Binder variants against a DUF1834 family protein

The target was a DUF1834 family protein from Pseudomonadota.

Target sequence: MDIPESMQQELGAWNGGAGIDLESWIGCMGRYDLAVGYCTLFWPTFQWIDGYIVREGLTADYLNSWAGEEGATRYSVECLVNHLHIADIHCNEQVTSDKVVALGKVLKEIYTAKLKLQFPEHPCEIQFHIPENKEDILGYQLSFFQIGGENLPAHQISAS

Starting minibinder sequence: SKMERLVDEVKAIAEERNLDPIELRKILKILTAGDRELRKDFDAAFFYYFDGGSLDAFFAFLR

Folding the sequences together gives this model.
Amino acid sequence: MDIPESMQQELGAWNGGAGIDLESWIGCMGRYDLAVGYCTLFWPTFQWIDGYIVREGLTADYLNSWAGEEGATRYSVECLVNHLHIADIHCNEQVTSDKVVALGKVLKEIYTAKLKLQFPEHPCEIQFHIPENKEDILGYQLSFFQIGGENLPAHQISAS
Amino acid sequence: SKMERLVDEVKAIAEERNLDPIELRKILKILTAGDRELRKDFDAAFFYYFDGGSLDAFFAFLR
């Protein structure tokens, strides 16, 4: 993994200027509560809800709210509900573009593998969008959806 | 429709607080903190409203 440039001055200053590796650094700076919490982001359990593949924690009622829109497809529902703006991972922290890019690339790679592991019979595409203007920090976003869903009208999920 | 109701709410927030699009998006993020579904709803409505009443730009953005 390439370490973002914006991190290199701090990491290089450790140990009297000899530097520190990332595993040792998170051991010094991290918290167990956050390490556990990050698993919901980096290794989630994706959901199968009546033909939709969606992020952990989303509800059938929420999916139905978008599936009922005119012209909705399985693609448009999944793409919308699964999106994540990288800069929204932390509500109150400013982030540089190089960190956002590093996170988005890793999440795309992880989600590609995790979706294939969970749903081998339902191929998915994971998209990480990098805006033309690199300073558009809010424009970096990731989503995923089942291949071929753009040809399938959205269906309502029956509650029972 | 759900989108029409969301857009009306986004417009009301923008007009009440006299917000430009950059400030509006910041406020919508604060108002939806801790509610992941509502956060996604307002994000979609923001794009719909400011991109001419369509999600085509939003989906092309993801493609």

All structures and effects on binding were computed, and none was tested by experiment.

1. The starting design served as the first template and received L6V, A44I and F58V. Binder L6, in helix 1, had rested against target W66, A44 in helix 3 against target L80, and F58 in helix 4 against target L80 and H83. The variant's complex was predicted to be about as tight as the template's, and the template was kept. I44 reached both W66 and L80, whereas V6 had no lasting contact and V58 only grazed the target. One larger side chain may have offset two smaller ones.

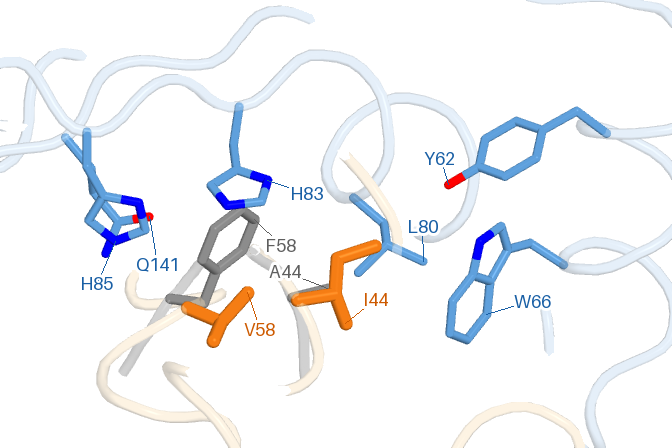
Binder F58V and A44I near target W66, L80 and H83, with the old binder laid onto the new pose, old side chains in gray, new ones in orange and target residues in blue. These views use one predicted model apiece and draw its polar contacts as dashes; the text goes by what most predictions agree on, which may be fewer bonds.

2. This round combined R25E, D41E and F58Y. Binder R25, in helix 2, had hydrogen-bonded to target H85 and touched L138; D41, in helix 3, had hydrogen-bonded to target Y62 and W66; F58 had met target L80 and H83. The variant was modeled as a far worse binder than the template and was dropped. It could not be placed reliably on the target. Charge reversal, a longer acid or an added hydroxyl could each have disturbed the fit.

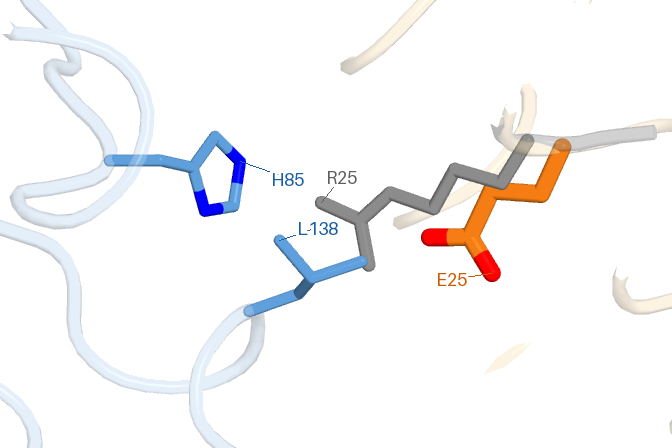
Binder R25E near target H85 and L138, with the variant laid onto the template's pose.

3. Next came E37S and R39K in helix 3, with F61H in helix 4. Binder E37 had hydrogen-bonded to target T59 and touched Y62, R39 had brushed target D88, and F61 had lain against target H129 and Q141. Given these mutations, the variant was expected to fall far short of the template in binding. No dependable pose emerged, so the loss could not be traced to any one contact.

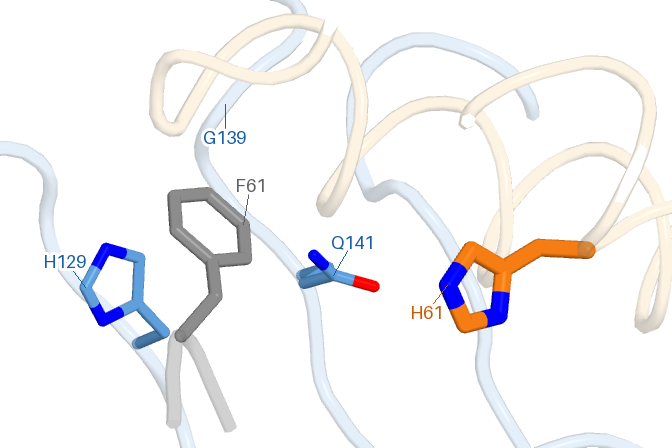
Binder F61H near target H129 and Q141, superimposed on the template's pose.

4. R36P, L55F and R63M were introduced together. Binder R36, in helix 3, had hydrogen-bonded to the backbone of target E56, close to the like charge of target R55. Loop residues L55 and R63 had only skimmed target L80 and Y75, respectively. Predicted affinity turned out far lower, and the binder's placement was uncertain. Proline lacks a backbone hydrogen-bond donor and may have distorted helix 3, although its effect was not isolated.

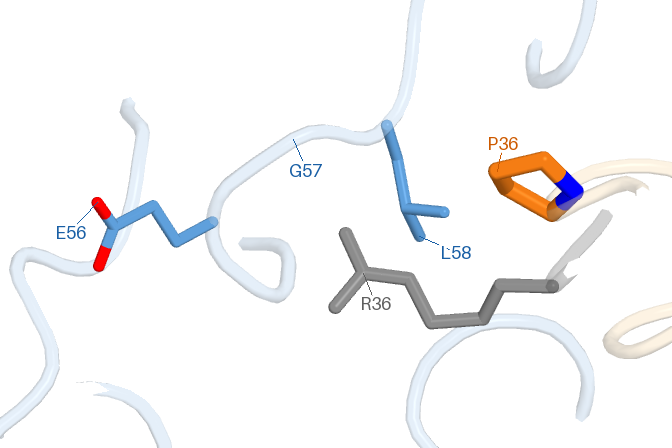
Binder R36P near target E56, G57 and L58, overlaid on the template's pose.

5. K40I changed a helix 3 lysine that had hydrogen-bonded to the backbones of target V81 and H83 while lying near target R55. The variant gave a predicted gain in affinity and became the template. I40 settled against target R55, L58, Y62 and V81, while binder R36 picked up target L58 and F47 reached target L138. Removing a repulsion and fitting a nonpolar group into largely nonpolar surroundings probably outweighed the lost hydrogen bonds.

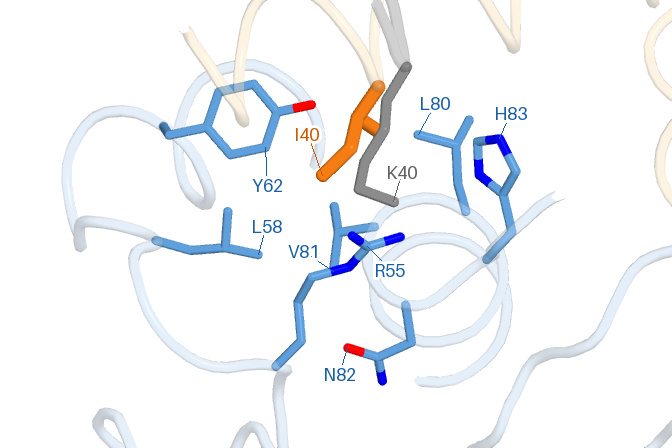
Binder K40I among target R55, L58, Y62, V81 and H83.

6. The new template received R36E, E37N and F58M. Binder R36 had touched target R55 and L58 and bonded to the E56 backbone, E37 had engaged target T59 and Y62, and F58 had leaned on target L80. The complex was predicted to be far less tight than the template's. An acid at position 36 might have complemented target R55, but no trustworthy pose was obtained, and the cause of the loss remained open.

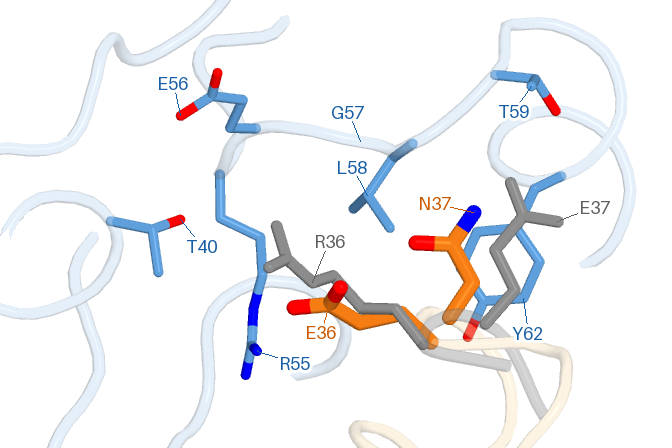
Binder R36E and E37N near target R55, E56, T59 and Y62, laid onto the template's pose.

7. This round joined K2H, K26Q and R63Q. Binder K2, in helix 1, had hydrogen-bonded to target S65 and E69 and touched W66; K26, in helix 2, had grazed target Q94; R63 had by now formed a salt bridge with target E150 and lay against Y75. The variant was computed to be a far worse binder than the template. H2 still touched S65 and W66 but made neither hydrogen bond, Q26 held no steady contact, and Q63 lacked the salt bridge. Polar losses at both ends of the binder plausibly outweighed gains elsewhere, including a salt bridge from R39 to target D88.

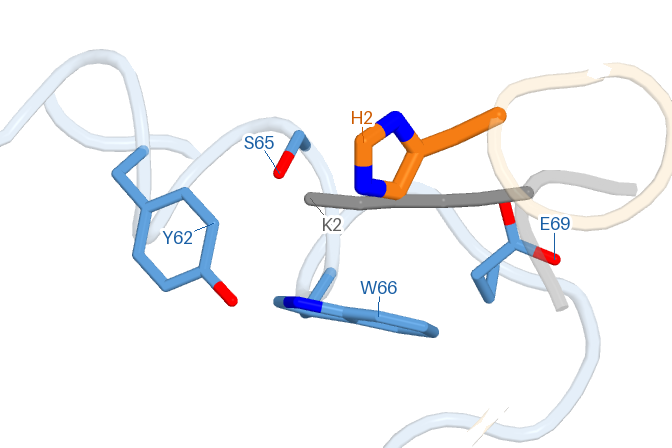
Binder K2H beside target S65, W66 and E69.

8. K29R replaced a helix 2 lysine that had formed a salt bridge with target D88 and touched C91. Given this mutation, the variant was expected to roughly equal the template in binding, and it was not adopted. R29 kept the salt bridge and traded its packing for a hydrogen bond to the backbone of target A87. Either positive side chain appeared to suit D88.

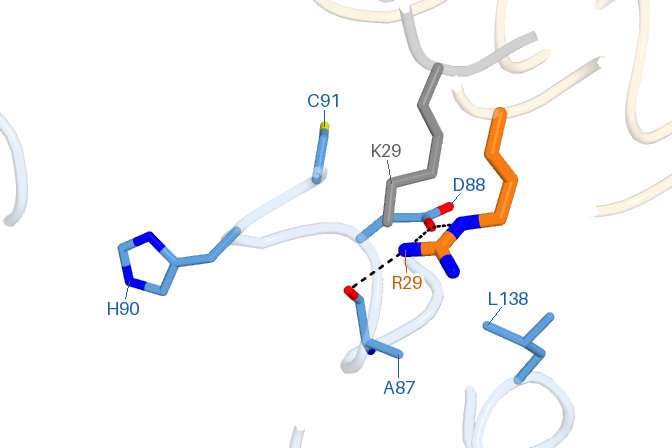
Binder K29R beside target A87, D88 and C91.

9. R36V, I40K and D41S all lay in helix 3. Binder R36 had contacted target R55, E56 and L58; I40 had nestled among target R55, L58, Y62 and V81; D41 had hydrogen-bonded to target Y62 and W66. Modeled affinity turned out far lower, with no reliable pose. Restoring lysine undid the favorable mutation of round 5 and probably contributed, though the shorter side chains at 36 and 41 may also have mattered.

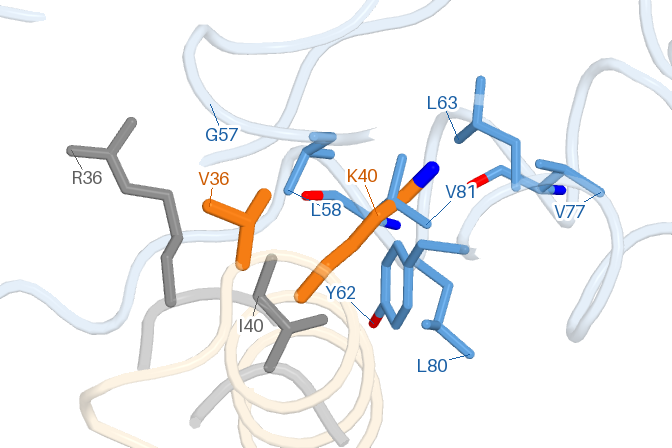
Binder I40K and R36V near target L58, Y62 and V81, superimposed on the template's pose.

10. K29R returned alongside I30R and F61L. Binder K29 had paired with target D88 and touched C91, its helix 2 neighbor I30 had made no steady contact, and F61 had rested on target H129. The variant showed a predicted affinity gain, and all three mutations entered the template. R29 kept the lysine's contacts and added a hydrogen bond to the D88 backbone, R30 had no lasting partner, and L61 only brushed target H129 and Q141. Binder L62 newly reached Q141. Since K29R alone had been neutral, the gain seemed to need at least one of the other mutations, but the contacts did not show which.

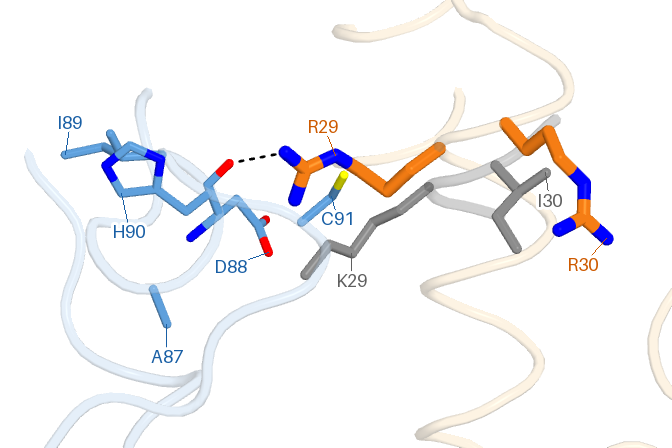
Binder K29R and I30R near target A87, D88, H90 and C91.

11. E37I replaced a helix 3 glutamate that had hydrogen-bonded to target T59 and lain against L58 and Y62. The complex was predicted to be tighter than the template's, and the mutation was carried forward. I37 gave up the hydrogen bonds but stayed against L58 and Y62. That leucine and aromatic ring probably suited a hydrocarbon better than a carboxylate, which is costly to withdraw from water.

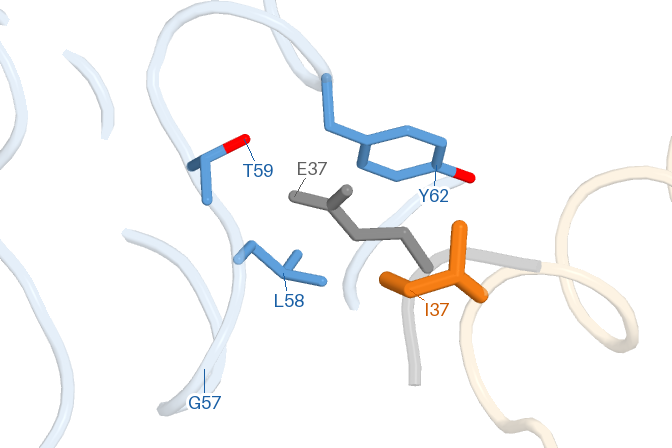
Binder E37I beside target L58, T59 and Y62.

12. F59L altered a helix 4 residue whose ring had covered target Y75, S76 and C79. The variant was modeled as a far worse binder than the template. L59 touched the same residues, while binder I37 lost target L58. The contacts explained little of so large a drop; the broad, flat ring may have fitted this surface more closely than leucine could.

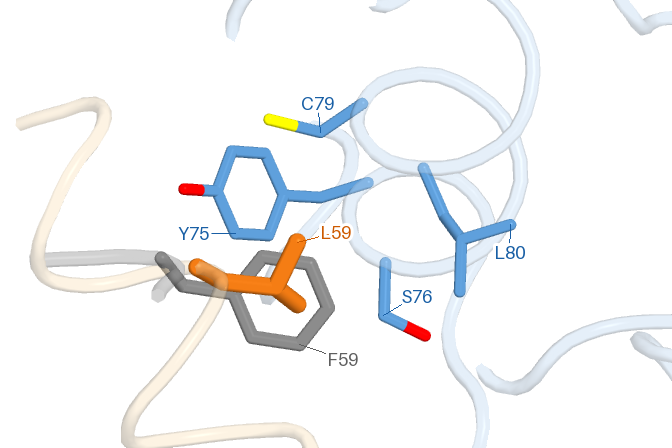
Binder F59L against target Y75, S76 and C79.

13. I40D placed an acid where the binder's isoleucine, in the current template, had sat against target L80, V81 and H83. Given this mutation, the variant was expected to fall far short of the template in binding. D40 formed a salt bridge with target R55 and kept H83 but lost L80 and V81, and binder R25 lost its hydrogen bonds to target H85 and L138. The charge pair apparently could not repay the lost nonpolar contact and the cost of partly burying an acid.

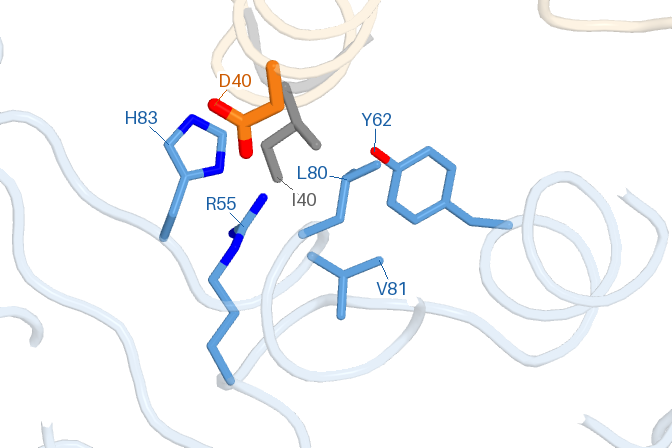
Binder I40D among target R55, L80, V81 and H83.

14. I40Y exchanged the same isoleucine, next to target L80, V81 and H83, for an aromatic residue. Computed affinity turned out far lower than the template's. Y40 hydrogen-bonded to target R55 and touched Y62, V81 and H83, but not L80. Binder R36 and F47 lost their packing against target R55 and H85, respectively, suggesting that the bulkier ring shifted the fit of helix 3.

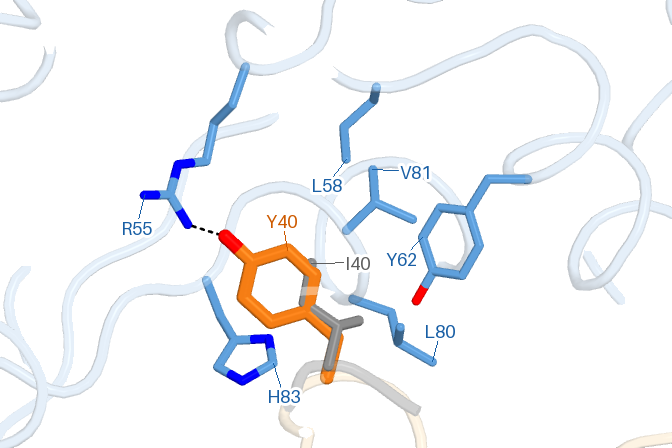
Binder I40Y among target R55, Y62, V81 and H83.

15. I40K, this time alone, put the starting lysine back where isoleucine had met target L80, V81 and H83. The result was a large predicted loss of affinity, and the complex could not be modeled with confidence. The direction agreed with round 5: a positive charge near target R55, in nonpolar surroundings, was probably unfavorable.

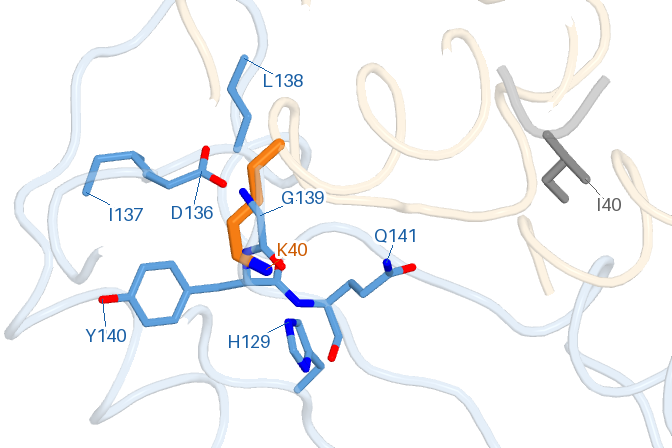
Binder I40K laid onto the template's pose, with target H129, L138 and Q141 drawn.

16. R39L replaced a helix 3 arginine that had lain against target D88 and formed a salt bridge with it. The complex was predicted to be far less tight than the template's. L39 still touched D88 but could not pair with its charge, and binder R25, R36 and I37 each lost a contact. Setting a nonpolar group beside the carboxylate in place of a positive partner was the likely cause.

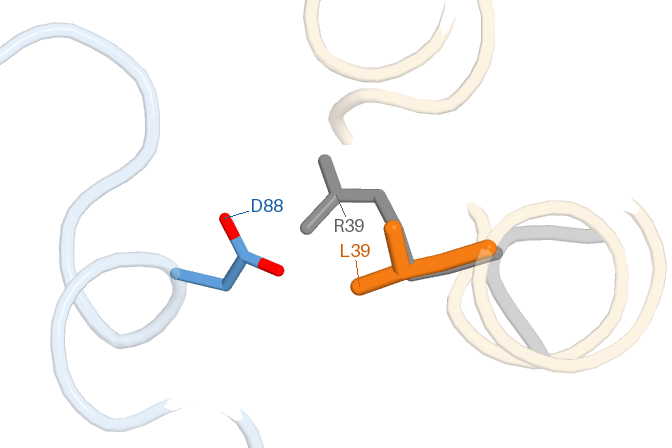
Binder R39L beside target D88.

The best design was the template from round 11, which carried K29R, I30R, E37I, K40I and F61L. Its interface was modeled with confidence, and it was predicted to bind far better than the start.

Final sequence: SKMERLVDEVKAIAEERNLDPIELRKILRRLTAGDRILRIDFDAAFFYYFDGGSLDAFFALLR

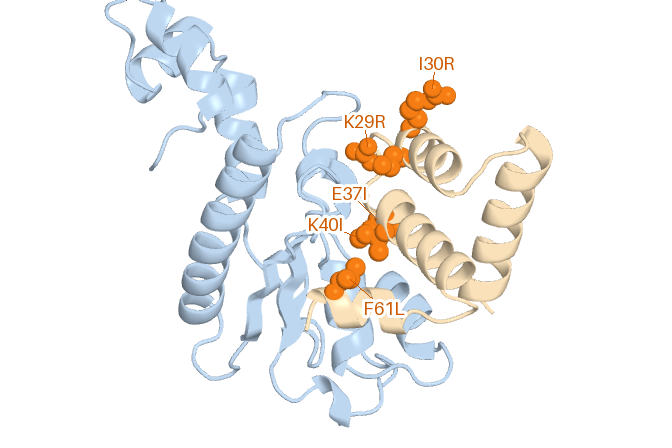
The final complex, with the target in pale blue, the binder in pale orange and side chains that differ from the start as orange spheres.

The predictions favored nonpolar side chains at binder positions 37 and 40 of helix 3, with isoleucines facing target L58 and Y62 and target L80, V81 and H83, respectively. They preferred phenylalanine at 59, against target Y75, S76 and C79, and positive charge around target D88, supplied by arginine at 39 and either lysine or arginine at 29. Binder K2, R25, R36, D41 and R63 made polar contacts that appeared worth keeping, although they were mutated only in combinations. The predictions disfavored leucine at 39 or 59 and a charged or bulky aromatic residue at 40, even one that offered a new salt bridge or hydrogen bond.